User: The target is a CARDB domain-containing protein from Gammaproteobacteria, and the binder is a 74-residue minibinder.

Target sequence: MIITAIDLIPVSPVANSAFTAKITVKNQGTVTVNGGYLDVWANQPTVQKCGAFGEQWIEISSLAAGATKTLTVNLRLSGAGAKTLRAFADSWCQTPESNEANNQLTKTYMVK

Starting binder: HLSPEEQEMQASMLQSIQKGKELLEDMQRRVEENGGDPDLQADYNAVFAEHEEMKKKSFAKFHILLAINRAKNQ

What does the site look like?

Expert: The target's strands present Y37, D39, E55 and W57, and its loops add N16, K49, F53, R76, S78 and W92, a mix of aromatic, charged and polar side chains. Two binder helices lie across them. All structures and outcomes here are computed, with no experiment behind them.

User: True or false: S58→M would outperform the starting design in binding the target.

Expert: True, it is predicted to win by a large margin. The binder's S58 touches only target F53, while methionine also reaches W57, probably filling space between the rings. On the other helix, binder L23 picks up target N16 and L77. This becomes the best design so far.

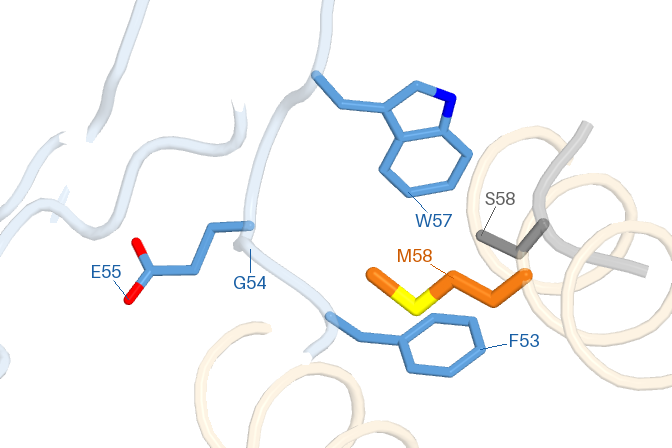
S58→M beside target F53 and W57, with the old side chain gray, the new one orange and target residues blue. Here and below, any dashes link polar atoms that lie close in one sampled model; the description keeps to bonds found in a majority of the models.

User: Would E8→D + K61→F + F62→Y be a gain or a loss for binding?

Expert: A large predicted loss. In the best design so far, binder E8 and K61 form salt bridges with target K49 and D39, and binder F62 rests against target F53. The candidate cannot be placed reliably. Removing the charge at 61 is a plausible cause, though three edits come together.

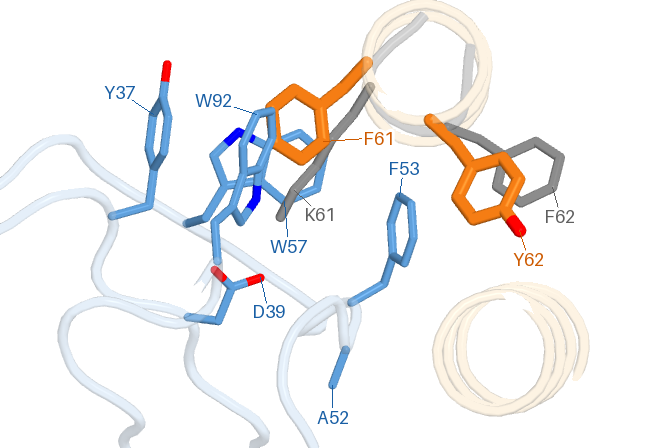
K61→F and F62→Y laid onto the earlier pose, near target D39, F53, W57 and W92.

User: How does binding shift, if at all, with E8→D + M13→W + K57→W?

Expert: It shifts far downward in the prediction, and the docking becomes uncertain. Binder M13 and K57 lie against target F53 and W57 respectively, where tryptophans may be too bulky. The shorter aspartate at 8 might also struggle to reach target K49.

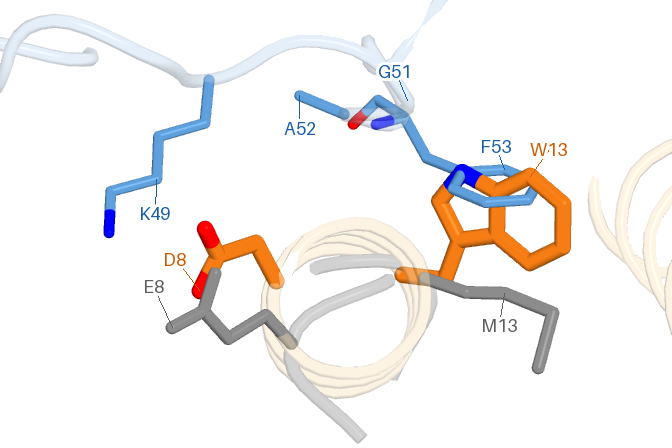
M13→W and E8→D laid onto the earlier pose, near target K49 and F53.

User: What's L23→K + R30→L likely to do to binding?

Expert: Likely diminish it greatly, with no dependable model of the complex. Binder L23 nestles among target N16, R76, L77 and S78, whereas R30 only grazes the target. Lysine may fit leucine's place poorly and put like charges together at R76, but the edits aren't separated.

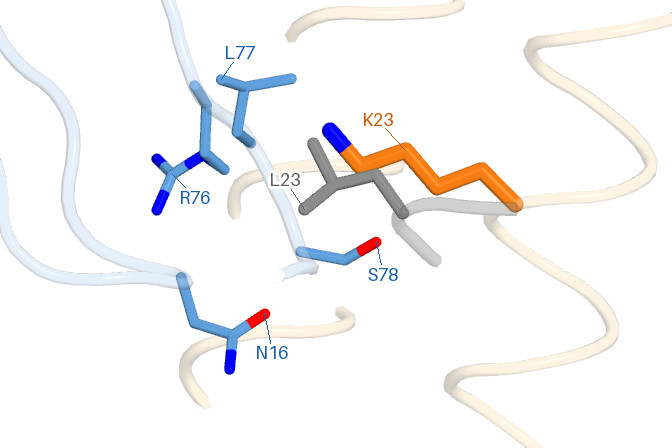
L23→K among target N16, R76, L77 and S78.

User: Is E8→Q + L23→F + K61→E worth pursuing?

Expert: No, it is predicted to bind far worse, and its placement is unclear. It removes the binder's negative charge opposite target K49, enlarges residue 23, and puts an acid opposite target D39, where repulsion is likely. Any of these could contribute.

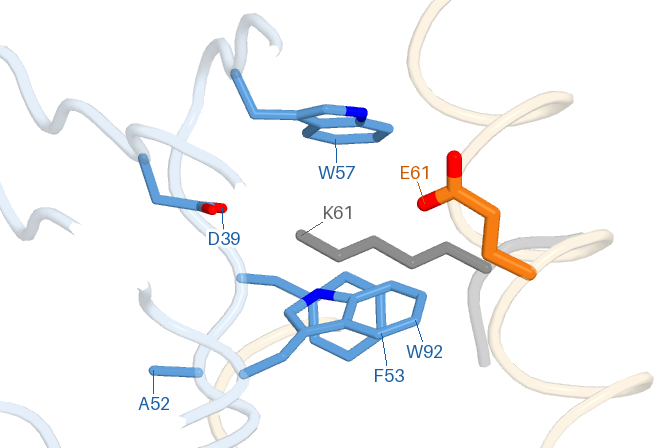
K61→E laid onto the earlier pose, near target D39, F53, W57 and W92.

User: What would you expect from L23→F alone?

Expert: Expect much weaker binding. Phenylalanine keeps leucine's target neighbors, N16, R76, L77 and S78. Around it, binder D26 and M27 lose touch with target N16 as R30 bonds to it, and binder M58 leaves target F53. These changes don't clearly explain so large a drop; perhaps the flat ring fits less well.

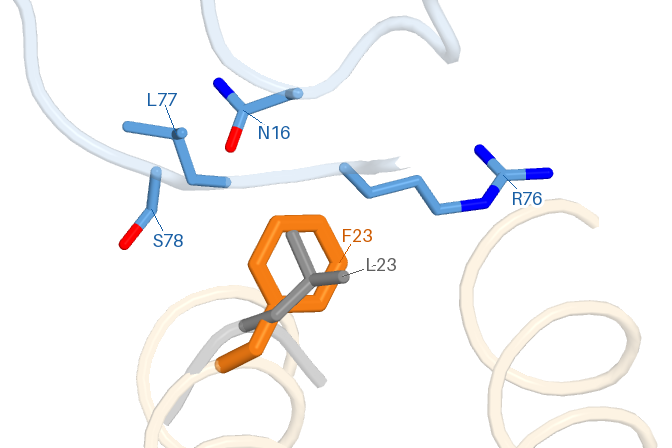
L23→F among target N16, R76, L77 and S78.

User: True or false: Q10→F + K19→R + K61→R would outperform the best design so far.

Expert: True, it is predicted to outperform it, and all three edits carry forward. Binder residue 10 has no stable contact either way. R19 keeps lysine's salt bridge to target E55 and hydrogen bond to the N43 backbone. R61 keeps the bridge to target D39 and still lies against F53, W57 and W92. Arginine's flat, charged tip may suit those rings, but the contacts reveal no clear cause.

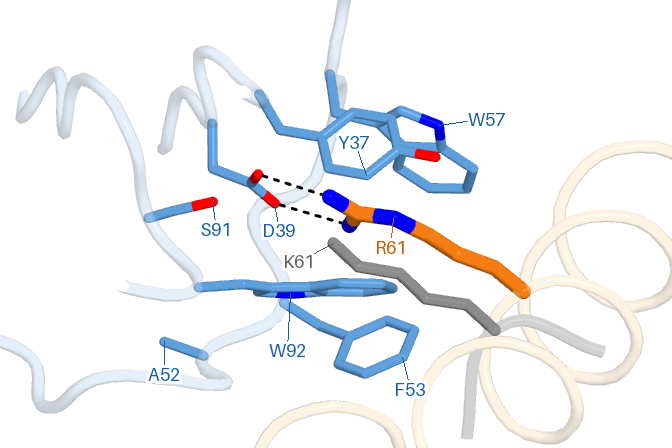
K61→R beside target D39, F53, W57 and W92.

User: Would E22→M + M54→L + R61→Y be a gain or a loss?

Expert: A large loss is predicted, with no trustworthy binding arrangement. Binder E22 only brushes target S78, and binder M54 leans on target W57. The likeliest cause is tyrosine at 61, which offers a ring but cannot replace the salt bridge to target D39.

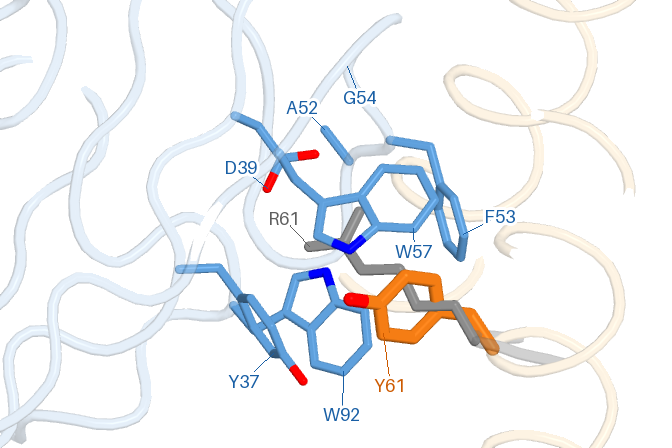
R61→Y laid onto the earlier pose, near target D39, F53, W57 and W92.

User: Can you tell me how binding shifts with M13→W + D26→E?

Expert: Predicted binding shifts sharply downward, and the candidate finds no convincing position. Binder M13 touches target F53, while D26 hydrogen-bonds to target N16 and sits against S78. Both replacements are larger and could crowd these contacts. Tryptophan at 13 again accompanies a loss, though never alone.

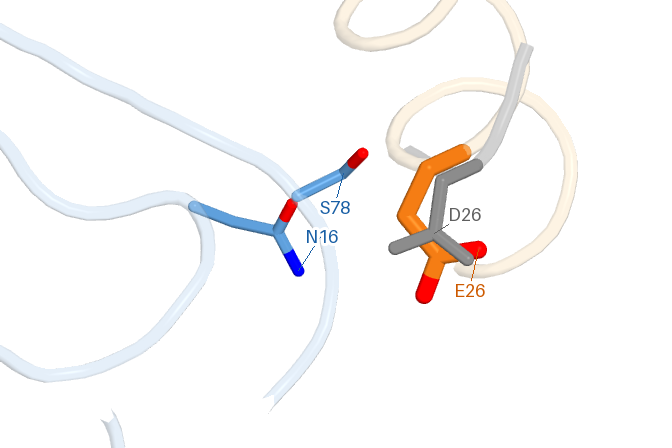
D26→E beside target N16 and S78.

User: What's R61→I likely to do?

Expert: Likely weaken binding severely, leaving the docking unresolved. This single edit isolates the position. Isoleucine is hydrophobic like the target's F53, W57 and W92, but it is short, branched and uncharged, so it presumably leaves target D39 without a partner.

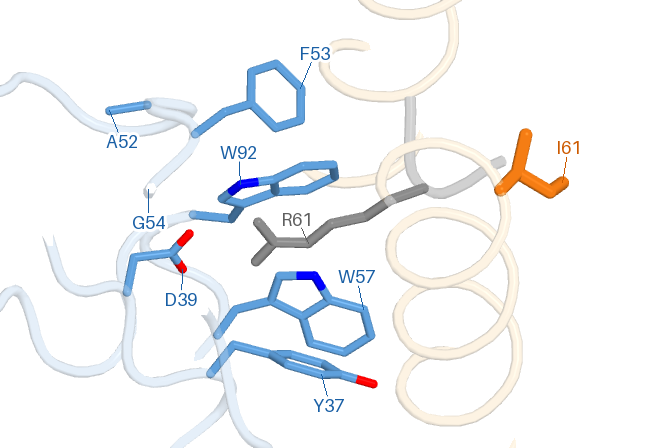
R61→I beside target D39, F53, W57 and W92.

User: Is M13→G + R19→Y worth pursuing?

Expert: No, its predicted binding is far worse, and no pose is reliable. Glycine removes the binder side chain that meets target F53 and can destabilize a helix. Tyrosine gives up the charge that pairs with target E55. Either could matter.

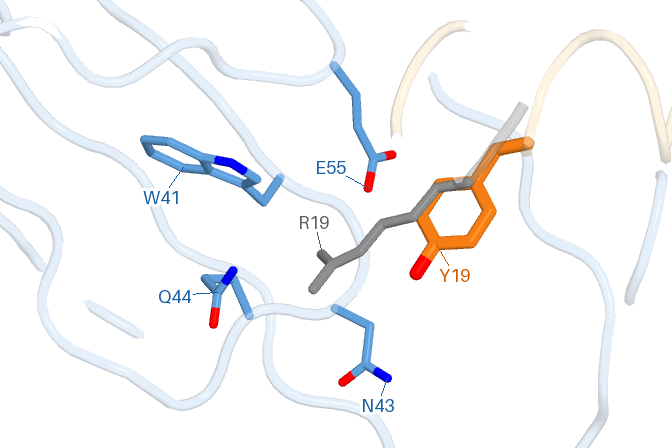
R19→Y near target W41, N43, Q44 and E55.

User: What would you expect if Q15→N + R30→E were applied?

Expert: Expect stronger binding, probably, so both edits join the best design so far. Binder residue 15 goes from skimming target Q44 to no lasting contact. E30 hydrogen-bonds to target N16, which arginine scarcely reached, and binder M58 regains target F53. However, binder D26 loses its bond to N16 and R19 its salt bridge to target E55, so the source of the gain is uncertain.

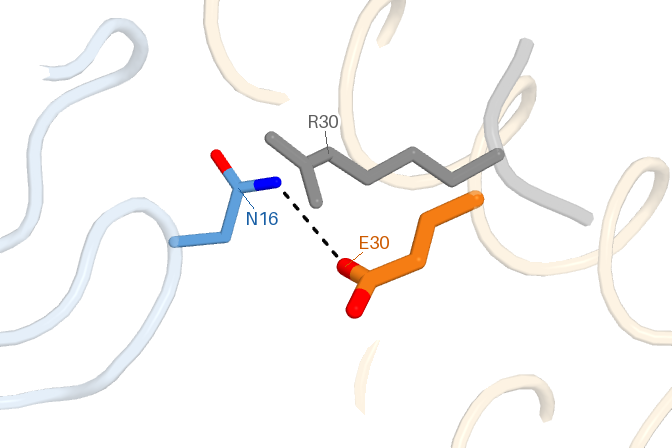
R30→E beside target N16.

User: True or false: L23→W + R61→I + L65→Y would beat the best design so far.

Expert: False, it is predicted to fall far short, with no settled pose. R61→I is already damaging alone. The other edits put large rings where binder L23 meets target N16, R76 and L77, and where binder L65 meets target G51, F53 and W92. Their own effects can't be separated.

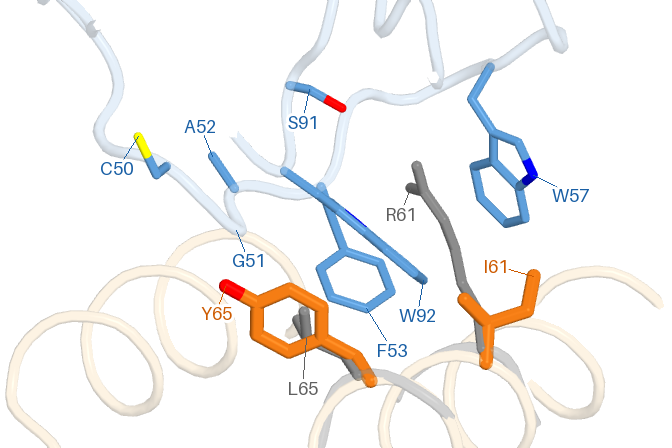
R61→I and L65→Y laid onto the earlier pose, near target G51, F53, W57 and W92.

User: Is M27→Y a gain or a loss?

Expert: A large predicted loss. Binder M27 rests against target N16. Tyrosine keeps that contact and adds hydrogen bonds to the N16 backbone and to target R76, while binder E50 gains a salt bridge to R76. Binder E30 loses its bond to N16, but that hardly explains the drop. Extra polar contacts don't guarantee a better interface.

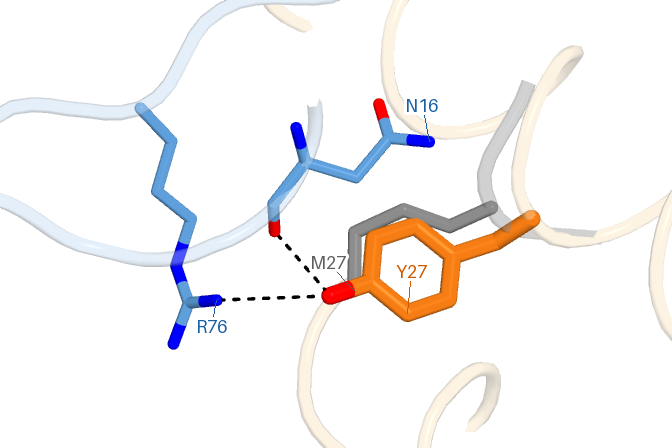
M27→Y beside target N16 and R76.

User: How does binding shift with R61→M?

Expert: The prediction shifts steeply downward, and the binder can't be positioned with confidence. Methionine is long and flexible, so it should be able to lie along target F53, W57 and W92. Hydrophobic reach apparently isn't enough without a positive charge for target D39.

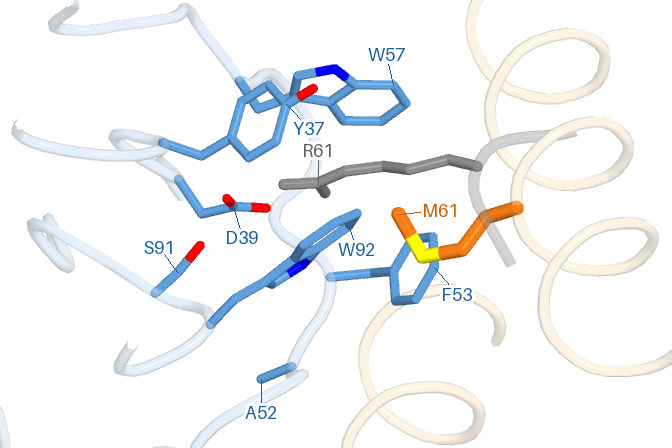
R61→M laid onto the earlier pose, near target D39, F53, W57 and W92.

User: What's E22→S + L23→H likely to do to binding?

Expert: Likely reduce it a great deal. Binder residue 22 loses its faint touch on target S78. Histidine at 23 hydrogen-bonds to target N16 and touches R76 and S78, but gives up leucine's hydrophobic contact with L77. The binder gains salt bridges to target E55 and R76, yet loses the one to K49 and E30's bond to N16. A poorer fit at 23 is plausible but not isolated.

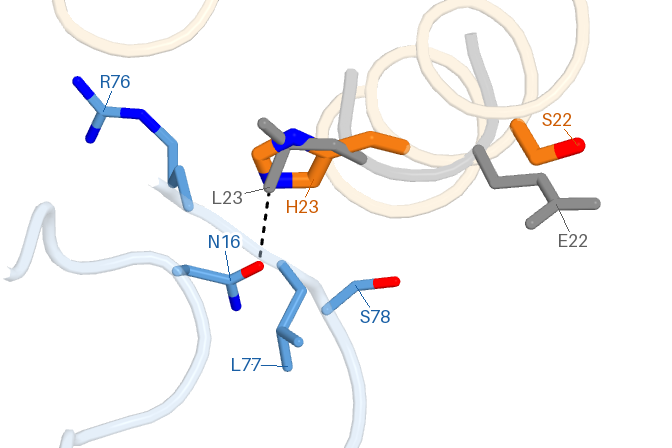
L23→H and E22→S near target N16, R76, L77 and S78.

User: Is M9→F + E30→S worth pursuing?

Expert: Not for binding, which is predicted to stay about the same, so neither edit is kept. Phenylalanine at 9 touches target G51 just as methionine does. Serine at 30 drops the hydrogen bond to target N16, but binder D26 takes it up, which may compensate.

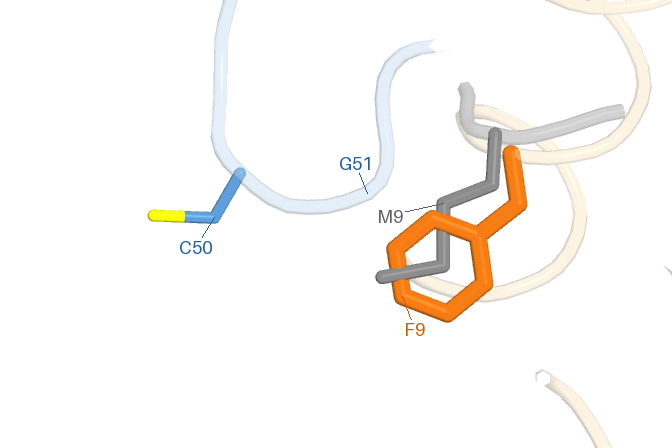
M9→F beside target C50 and G51.

User: Which design comes out best overall?

Expert: The one carrying Q10→F + Q15→N + K19→R + R30→E + S58→M + K61→R. It is predicted to bind far better than the start, with a confidently modelled interface.

Final sequence: HLSPEEQEMFASMLNSIQRGKELLEDMQREVEENGGDPDLQADYNAVFAEHEEMKKKMFARFHILLAINRAKNQ

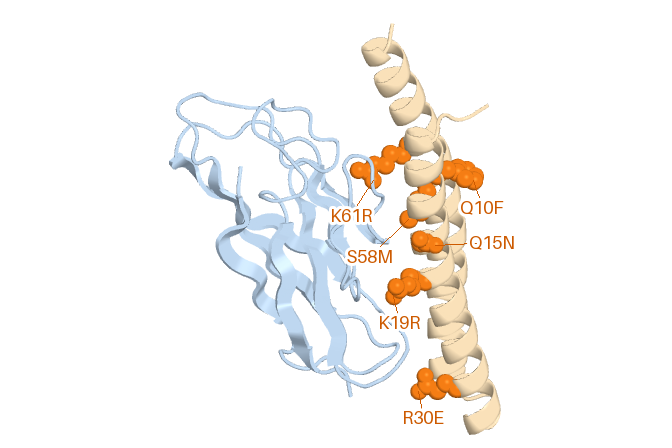
The whole final complex, target pale blue and binder pale orange, with side chains that differ from the start as orange spheres.

User: What does this target want from a binder?

Expert: The predictions favor a hydrophobic face against the target's F53, W57 and W92, with a positive charge reaching D39. Binder position 61 serves both needs as arginine or lysine, while isoleucine or methionine alone brings a large predicted loss. Methionine at 58, spanning target F53 and W57, is the clearest single improvement. Binder M13, M54, K57, F62, I64, L65 and I68 surround the same rings, though none is tested alone.

At the other end, the predictions favor leucine at binder 23 and methionine at 27, near target N16. Every design that ranks well also has a hydrogen bond to N16 from binder D26 or E30, apart from the margin it may or may not add. Binder E8 pairs with target K49, R19 lies against target E55, and S12 and S16 bond to the target backbone around F53. Position 9 appears more tolerant.

They weigh against removing the charge at 61 and against phenylalanine at 23 or tyrosine at 27, even when the new ring keeps or adds contacts. With less certainty, they also discourage other replacements at 23 and either tryptophan or glycine at 13.